# A three-helix minibinder on a Rathayibacter enzyme

The starting design is a 76-residue minibinder that rests three helices on an enzyme related to lactoylglutathione lyase, from an unclassified Rathayibacter. The target sequence may be just one domain of that enzyme.

Target: MSFTSLRIVTDDLEGLVAFYEKVIGRPAERPAPVFAQFTGAGATLAIAHTATVGMLHGAVAPASNHSVLLEFEVADVDRAFTELGPGSEDVVLAPTTMPWGNRSALVRDPDGNVVNLFSRPARPGPPPTPSSGHDR

Starting binder: GEEERKKMFEEIMKAAKKRQKKLLKKIKEKGKKSGDKKKTEKALKELRKLFADLLKFVKKAYKQKNYKLIKRVFLQ

This is the structural model for those sequences.
Amino acid sequence: MSFTSLRIVTDDLEGLVAFYEKVIGRPAERPAPVFAQFTGAGATLAIAHTATVGMLHGAVAPASNHSVLLEFEVADVDRAFTELGPGSEDVVLAPTTMPWGNRSALVRDPDGNVVNLFSRPARPGPPPTPSSGHDR
Amino acid sequence: GEEERKKMFEEIMKAAKKRQKKLLKKIKEKGKKSGDKKKTEKALKELRKLFADLLKFVKKAYKQKNYKLIKRVFLQ
């Protein structure tokens, strides 16, 4: 068993694709006019127009997710947030250092799906004089 | 086999056409509620083009025996 794919169903294919191209930092693959995906070393993120769901008996609807977060570990949360440039109404949490040390920003994509851009604290580099056990 | 793939193609085409009718109806109903005829007509035109492109894609991929691509788009 493997987690192969998460598929977002949308009425706004181009808006969602543009959003996730910024988050992921590369262009989407477009194998079909109503379907885009981001493949890689892990699971695939797919974005499909609601034209593709006719056989799903109404099981999915666009812009109706209230219980799933999409999480992306990024090198620099503040830079990613600034480059993404969300409108104020789409910012759930501006870049914030959490009590456990991670930095996070929570933003909504064009369909209102909540996206967590986060990074873990960098390890301190070796100083000019040796130092161990130092915790910032 | 060939019969199974033809059945898949026919079911996908049928489901896509049924989906088109449903979405066009929703756009028309939303347009009556909002009263914005220009926005409604634009949305209808765009949706009709999207489905025309989708149906053309499915037919072309089927002729090219690219069944994996069709399955990826609709079912996996």

The binder's first helix lies along the target's Thr50 to Met55, a short helix and the loop after it. The second covers the target's Ala32 to Val34, His49 and Ala51. The third reaches the strands bearing the target's Ser5, Arg7, Phe35 and Gln37. All structures and effects on binding here are computed predictions, and none has been measured.

## The third helix and the target's strands

Q: In trial 1, binder Phe51 rests on target Ala51. Binder Arg72 hydrogen-bonds to target Ser5 and Gln37, lies against Phe35, and bonds through its backbone to Arg7, despite their like charges. Could you tell me whether Phe51Trp with Arg72Leu improves predicted affinity?

A: No, predicted affinity drops. Trp51 still touches target Ala51, and Leu72 keeps the backbone bond and the Phe35 contact. But a leucine side chain cannot hydrogen-bond, and the links to target Ser5 and Gln37 disappear. That may cost more than removing the charge repulsion gains, though Trp51 could share the blame.

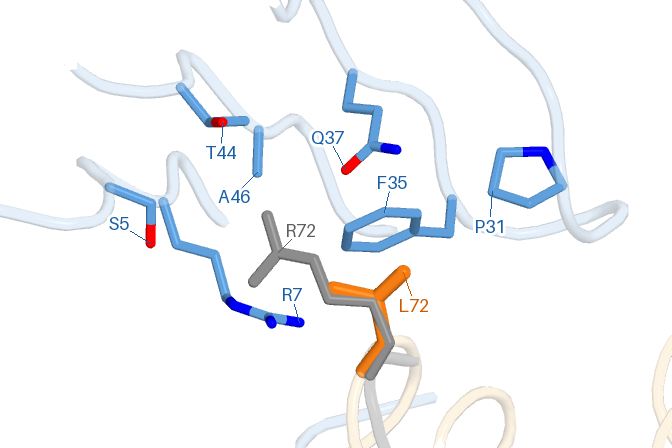
Arg72Leu near target Ser5, Arg7, Phe35 and Gln37, with the old side chain gray, the new one orange and target residues blue. In every panel, a dashed line is a polar contact in that particular model; the text follows the consensus of the predictions, so the two can differ.

Q: Trial 2 changes binder Arg72 along with Asp53, which sits against target Pro33. Hypothetically, would Asp53Trp with Arg72Tyr make binding worse or better?

A: Worse, by prediction. Trp53 stays on target Pro33, and Tyr72 holds on to Arg7, Phe35 and Gln37, but not Ser5. Elsewhere, binder Val73 and Leu75 gain contacts, while Arg19 loses its bond to target Thr50 and Leu69 leaves Pro31. The larger rings may shift the whole binder.

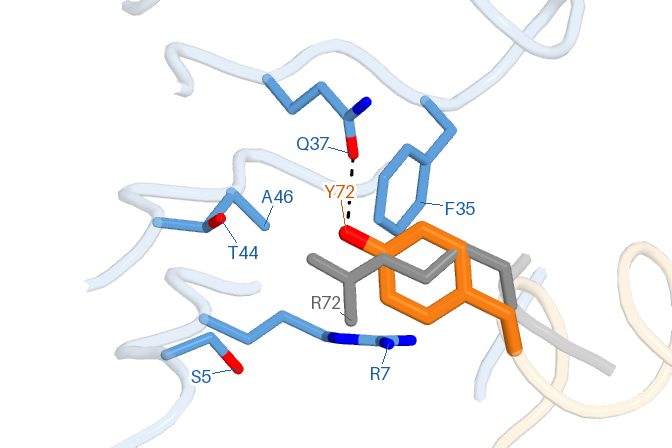
Arg72Tyr among target Ser5, Arg7, Phe35 and Gln37.

Q: Trial 3 pairs binder Arg72 with Phe74, which leans on target Thr52. Does Arg72Trp with Phe74Tyr improve predicted binding?

A: No, it makes predicted binding far worse. The variant cannot be placed reliably, so its contacts are unknown. A bulky, rigid tryptophan may be a poor stand-in for arginine's flexible polar reach, but the new hydroxyl at 74 could also matter.

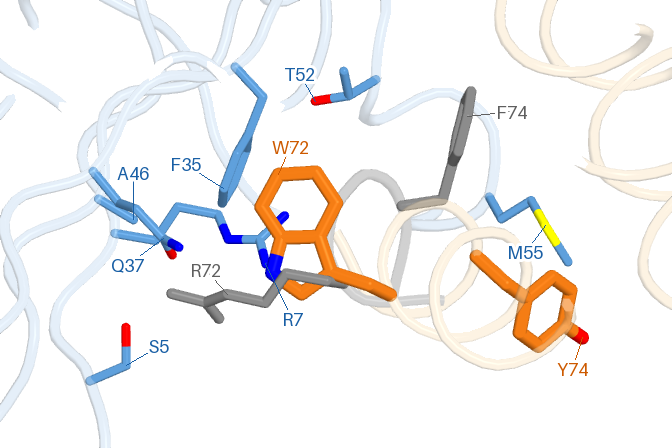
Arg72Trp and Phe74Tyr laid onto the earlier design's pose, near target Ser5, Arg7, Phe35, Gln37 and Thr52.

Q: In trial 4, binder Leu69 touches target Pro31, while the terminal Gln76 has no lasting contact. Is Leu69Phe with Gln76Glu expected to be affinity-enhancing, affinity-reducing or affinity-neutral?

A: Affinity-reducing, as modelled. Phe69 has no stable hold on the target, and Glu76 only grazes target Arg7 despite their opposite charges. Leucine may simply fit better beside the proline.

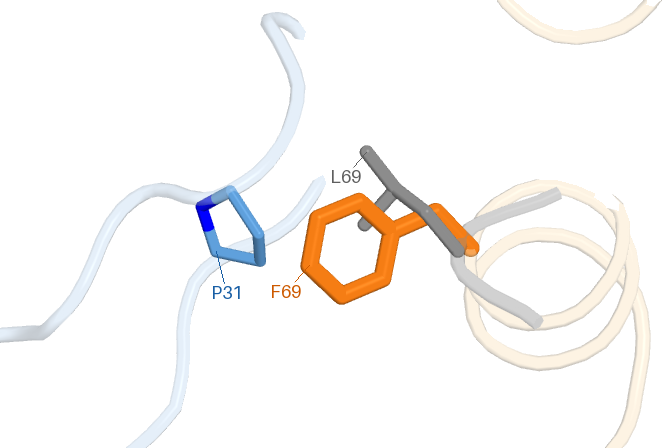
Leu69Phe beside target Pro31.

## The first two helices around target Val34 and Ala51

Q: In trial 5, binder Arg19 hydrogen-bonds to the backbone of target Thr50 and touches Ala51 and Val53. Binder Leu50 covers target Val34 and His49. Would the Arg19Leu, Leu50Phe variant be predicted to bind less well than the best design so far, still the starting one?

A: Yes, less well in the prediction. Phe50 keeps both of its neighbours, but Leu19 touches only target Ala51. Binder Leu75 gains a contact, while Ala15, Phe51 and Asp53 each lose one. The missing hydrogen bond at 19 is a plausible cause.

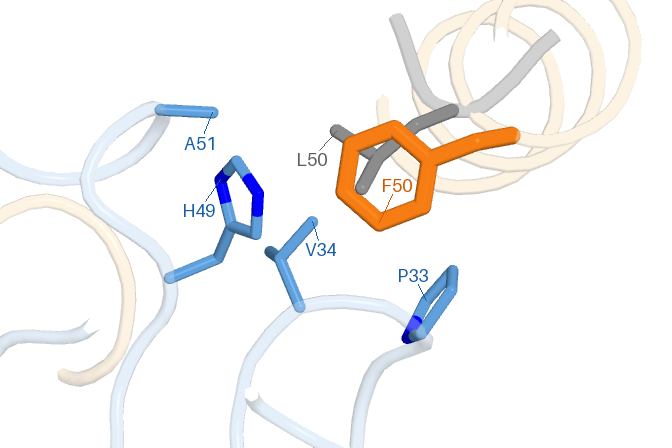
Leu50Phe near target Pro33, Val34, His49 and Ala51.

Q: Trial 6 changes binder Leu50 and Leu54, which lies on target Val34 and Ala51. Could you say whether Leu50Gln with Leu54Lys improves computed affinity?

A: No, computed affinity drops sharply, and no dependable binding arrangement emerges. Both leucines cover a largely nonpolar patch. Burying an amide and a charge there would probably strip them of water without supplying new partners.

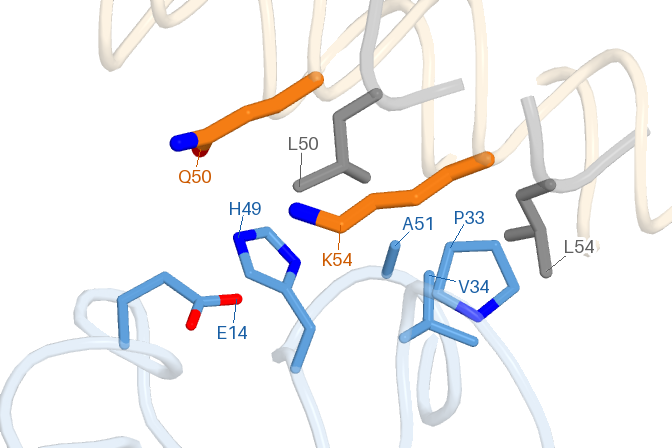
Leu54Lys and Leu50Gln near target Glu14, Pro33, Val34, His49 and Ala51.

Q: In trial 7, binder Phe57 lies over target Ala32 and Pro33, and Arg72 has its original bonds to the strands. Would Phe57His with Arg72Ser make modelled binding worse or better?

A: Much worse, as modelled, with the binder's position left uncertain. Histidine offers the proline a smaller, more polar ring, and serine is probably too short to span target Ser5 and Gln37. Either loss could be responsible.

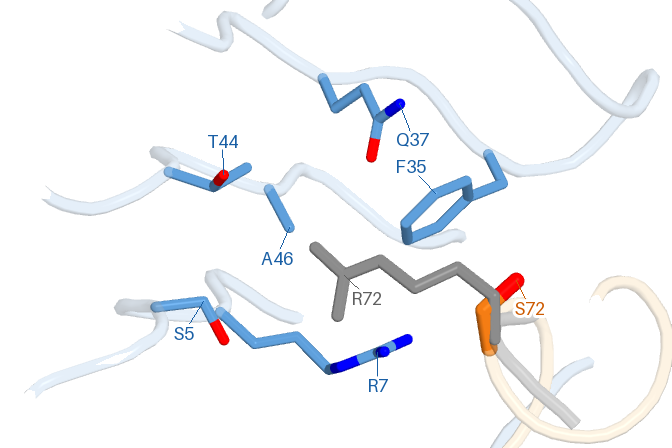
Arg72Ser facing target Ser5, Arg7, Phe35 and Gln37.

Q: Trial 8 returns to binder Phe51, on target Ala51, and Gln76, which holds nothing steadily. Does Phe51Gln with Gln76Arg improve predicted binding?

A: No, predicted binding is worse. Gln51 only brushes target Ala51, and Arg76 finds no regular partner. Binder Leu23 now reaches target Thr50 and Ala51, but that apparently does not make up for the phenyl ring.

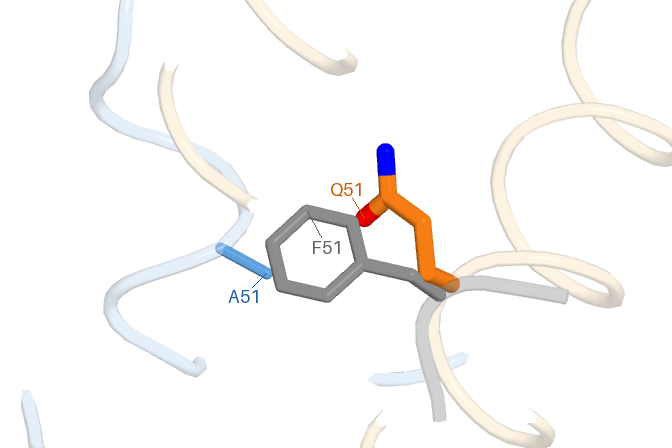
Phe51Gln next to target Ala51.

## The first helix and the target's Pro31 to Pro33 loop

Q: Trial 9 changes binder Ala16 and Lys26, both on the first helix and neither in steady contact with the target. How would you categorise the predicted effect of Ala16Thr with Lys26Arg: affinity-enhancing, reducing or neutral?

A: Affinity-enhancing, by prediction, so both changes carry forward into the best design so far. Thr16 just skims target Ala51, Arg26 stays clear, and binder Asp53 loosens from target Pro33. These contacts do not explain the gain.

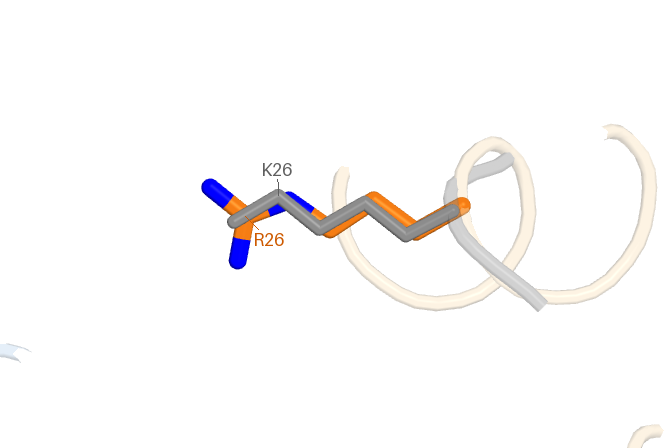
Lys26Arg, with no target residue close enough to be drawn.

Q: In trial 10, binder Arg19 bonds to target Thr50 and now touches Gly54 as well as Ala51 and Val53. Binder Val73 makes a backbone bond to target Arg7 and rests on Phe35. Would the Arg19His, Val73Asp variant be expected to bind less well than the best design so far?

A: Yes, far less well by prediction, and it has no trustworthy placement. Aspartate would put a charge against the ring of target Phe35, which is likely costly even with Arg7 nearby. Histidine may also miss the Thr50 backbone.

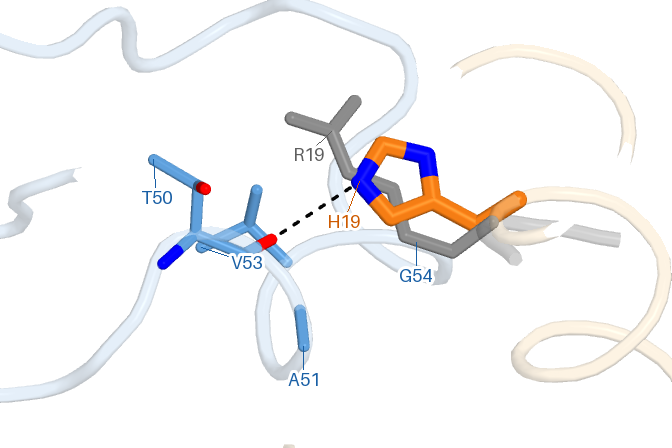
Arg19His beside target Thr50, Ala51, Val53 and Gly54.

Q: Trial 11 takes binder Phe57, on target Ala32 and Pro33, and Leu69, on target Pro31. Can you tell me whether Phe57Tyr with Leu69Phe improves predicted affinity?

A: No, predicted affinity falls. Both new rings keep the old partners, so the contacts offer no clear reason. Leu69Phe has now appeared in two losing pairs, which casts suspicion on it without clearing Tyr57.

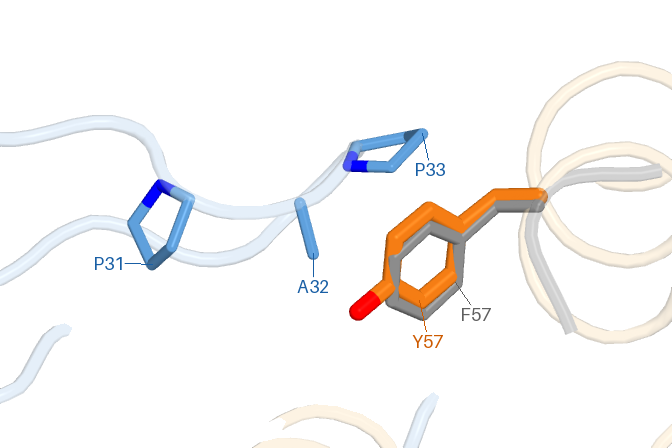
Phe57Tyr over target Pro31, Ala32 and Pro33.

Q: In trial 12, binder Asp53 only grazes target Pro33, and Leu69 sits on target Pro31. Would Asp53Glu with Leu69Trp leave computed binding worse or better?

A: Worse, as computed. Glu53 settles more fully against target Pro33, and Trp69 stays on Pro31, so neither loses its partner. Every variant with an aromatic at 69 has fared worse, hinting that this edge suits a smaller side chain.

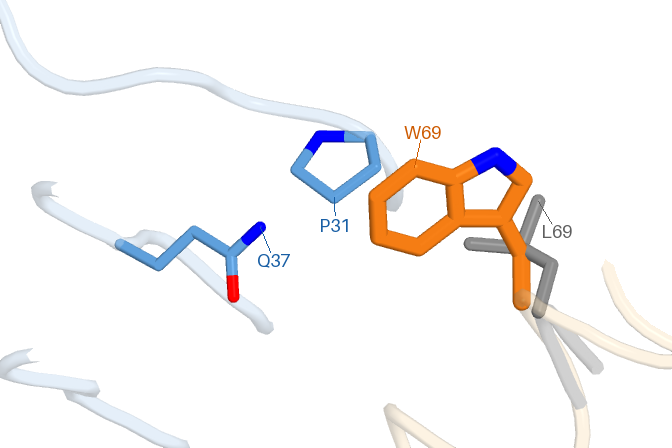
Leu69Trp near target Pro31 and Gln37.

Q: Trial 13 revisits binder Arg19, bonded to the target Thr50 backbone, and Phe57, on target Ala32 and Pro33. Does Arg19Asn with Phe57Trp improve predicted binding?

A: Yes, predicted binding improves, and both changes join the best design so far. Asn19 hydrogen-bonds to the backbones of target Thr50 and Ala51 and touches Gly54, while binder Leu23 meets target Thr50. Trp57 keeps the old ring's partners. A compact amide may suit this backbone better than arginine, leucine or histidine, and a broader ring may cover the proline better, but their shares cannot be separated.

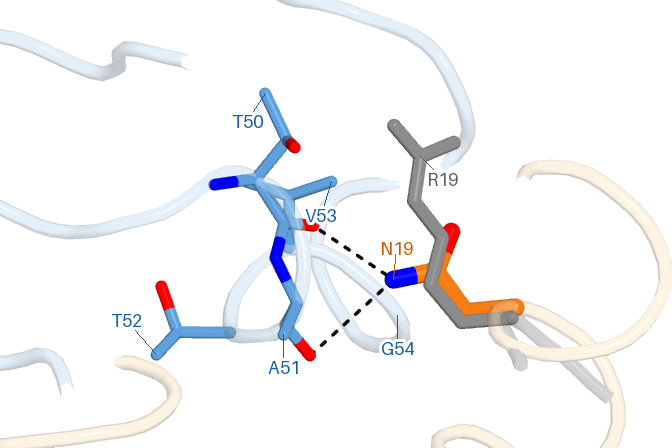
Arg19Asn along target Thr50, Ala51, Thr52, Val53 and Gly54.

## Around target His49, Ala51 and Thr52

Q: In trial 14, binder Leu47 hardly reaches target His49, while Leu50 lies on Val34 and His49. Is Leu47Tyr with Leu50Tyr predicted to enhance affinity, reduce it or leave it alone?

A: The pair is predicted to enhance affinity, and both tyrosines enter the best design so far. Tyr47 lies against target His49 and hydrogen-bonds to it and to Asp11. Tyr50 keeps the leucine's partners. Binder Asp53 regains target Pro33, Leu54 trades Val34 for Thr52, and Val73 leaves Thr52. The new bonds at 47 are the likeliest benefit, though neither tyrosine is tested alone.

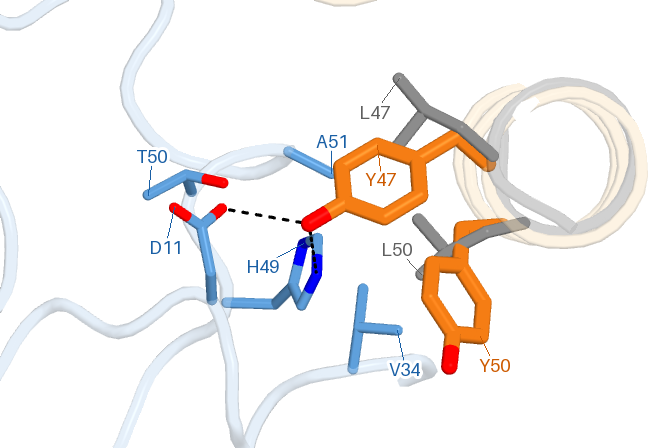
Leu50Tyr and Leu47Tyr near target Asp11, Val34 and His49.

Q: In trial 15, binder Phe51 touches target Ala51. Binder Val73 rests on target Ala32 and Phe35 and keeps its backbone bond to Arg7. Would the Phe51Ile, Val73Phe variant be expected to bind less well than the best design so far?

A: Yes, much less well in the prediction. Both positions keep their contacts, and Phe73 adds target Thr52. However, binder Tyr47 loses its bond to target Asp11, Leu54 leaves Ala51, and Leu69 leaves Pro31. The altered shapes may nudge the helices out of their fit.

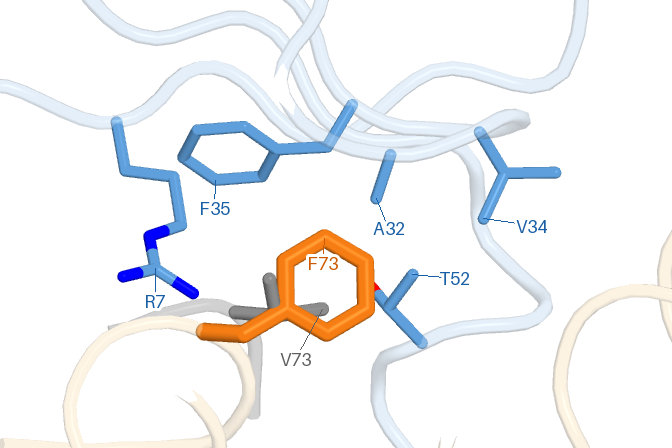
Val73Phe among target Arg7, Ala32, Val34, Phe35 and Thr52.

Q: In trial 16, binder Leu23 touches target Thr50, and Leu54 covers target Ala51 and Thr52. Could you tell me whether Leu23Ile with Leu54Phe improves modelled affinity?

A: No, modelled affinity drops steeply. Ile23 stays on target Thr50, and Phe54 adds Val34. Binder Asn19 and Val73 gain contacts, but Asp53 leaves target Pro33 and Phe74 leaves Thr52. The ring may crowd this central spot, or isoleucine's branching may suit the helix less well.

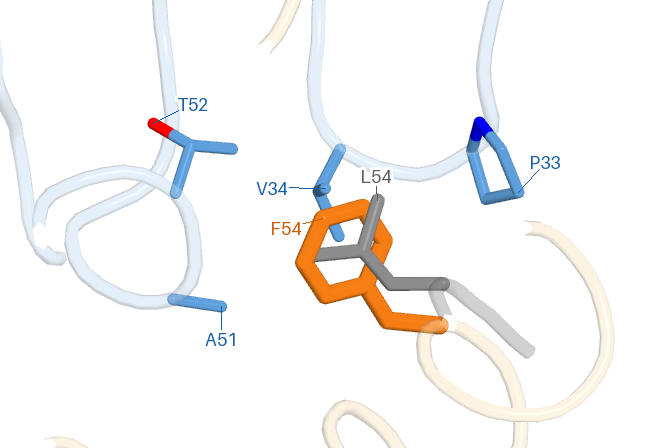
Leu54Phe near target Pro33, Val34, Ala51 and Thr52.

## The interface as a whole

The best design overall comes from trial 14 and carries Ala16Thr, Arg19Asn, Lys26Arg, Leu47Tyr, Leu50Tyr and Phe57Trp. It is predicted to bind far better than the start, with a confidently modelled interface.

Final binder: GEEERKKMFEEIMKATKKNQKKLLKRIKEKGKKSGDKKKTEKALKEYRKYFADLLKWVKKAYKQKNYKLIKRVFLQ

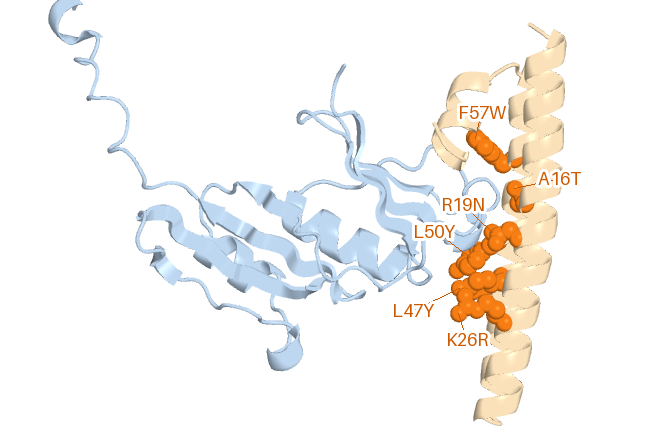
The whole final complex, with the target pale blue, the binder pale orange and side chains that differ from the start as orange spheres.

Since all changes come in pairs, preferences at single positions are inferences. The predictions favor hydrogen bonds at three binder sites: a compact amide at 19 for the target's Thr50 and Ala51 backbone, tyrosine at 47 for Asp11 and His49, and arginine at 72 for Ser5 and Gln37. Every variant replacing Arg72 fares worse, despite its like-charged neighbour, target Arg7.

Between these sites, the predictions favor close-fitting, largely nonpolar cover. Binder Tyr50 lies on target Val34 and His49, Phe51 and Leu54 on Ala51, Trp57 on Ala32 and Pro33, and Phe74 on Thr52. Binder Leu69 meets target Pro31, and Val73 rests on Phe35 while its backbone bonds to Arg7.

By these predictions, it is best to avoid charges at binder positions 54 and 73, glutamine at 50 or 51, and aromatic rings at 54, 69 and 73, where leucine or valine appears to fit already.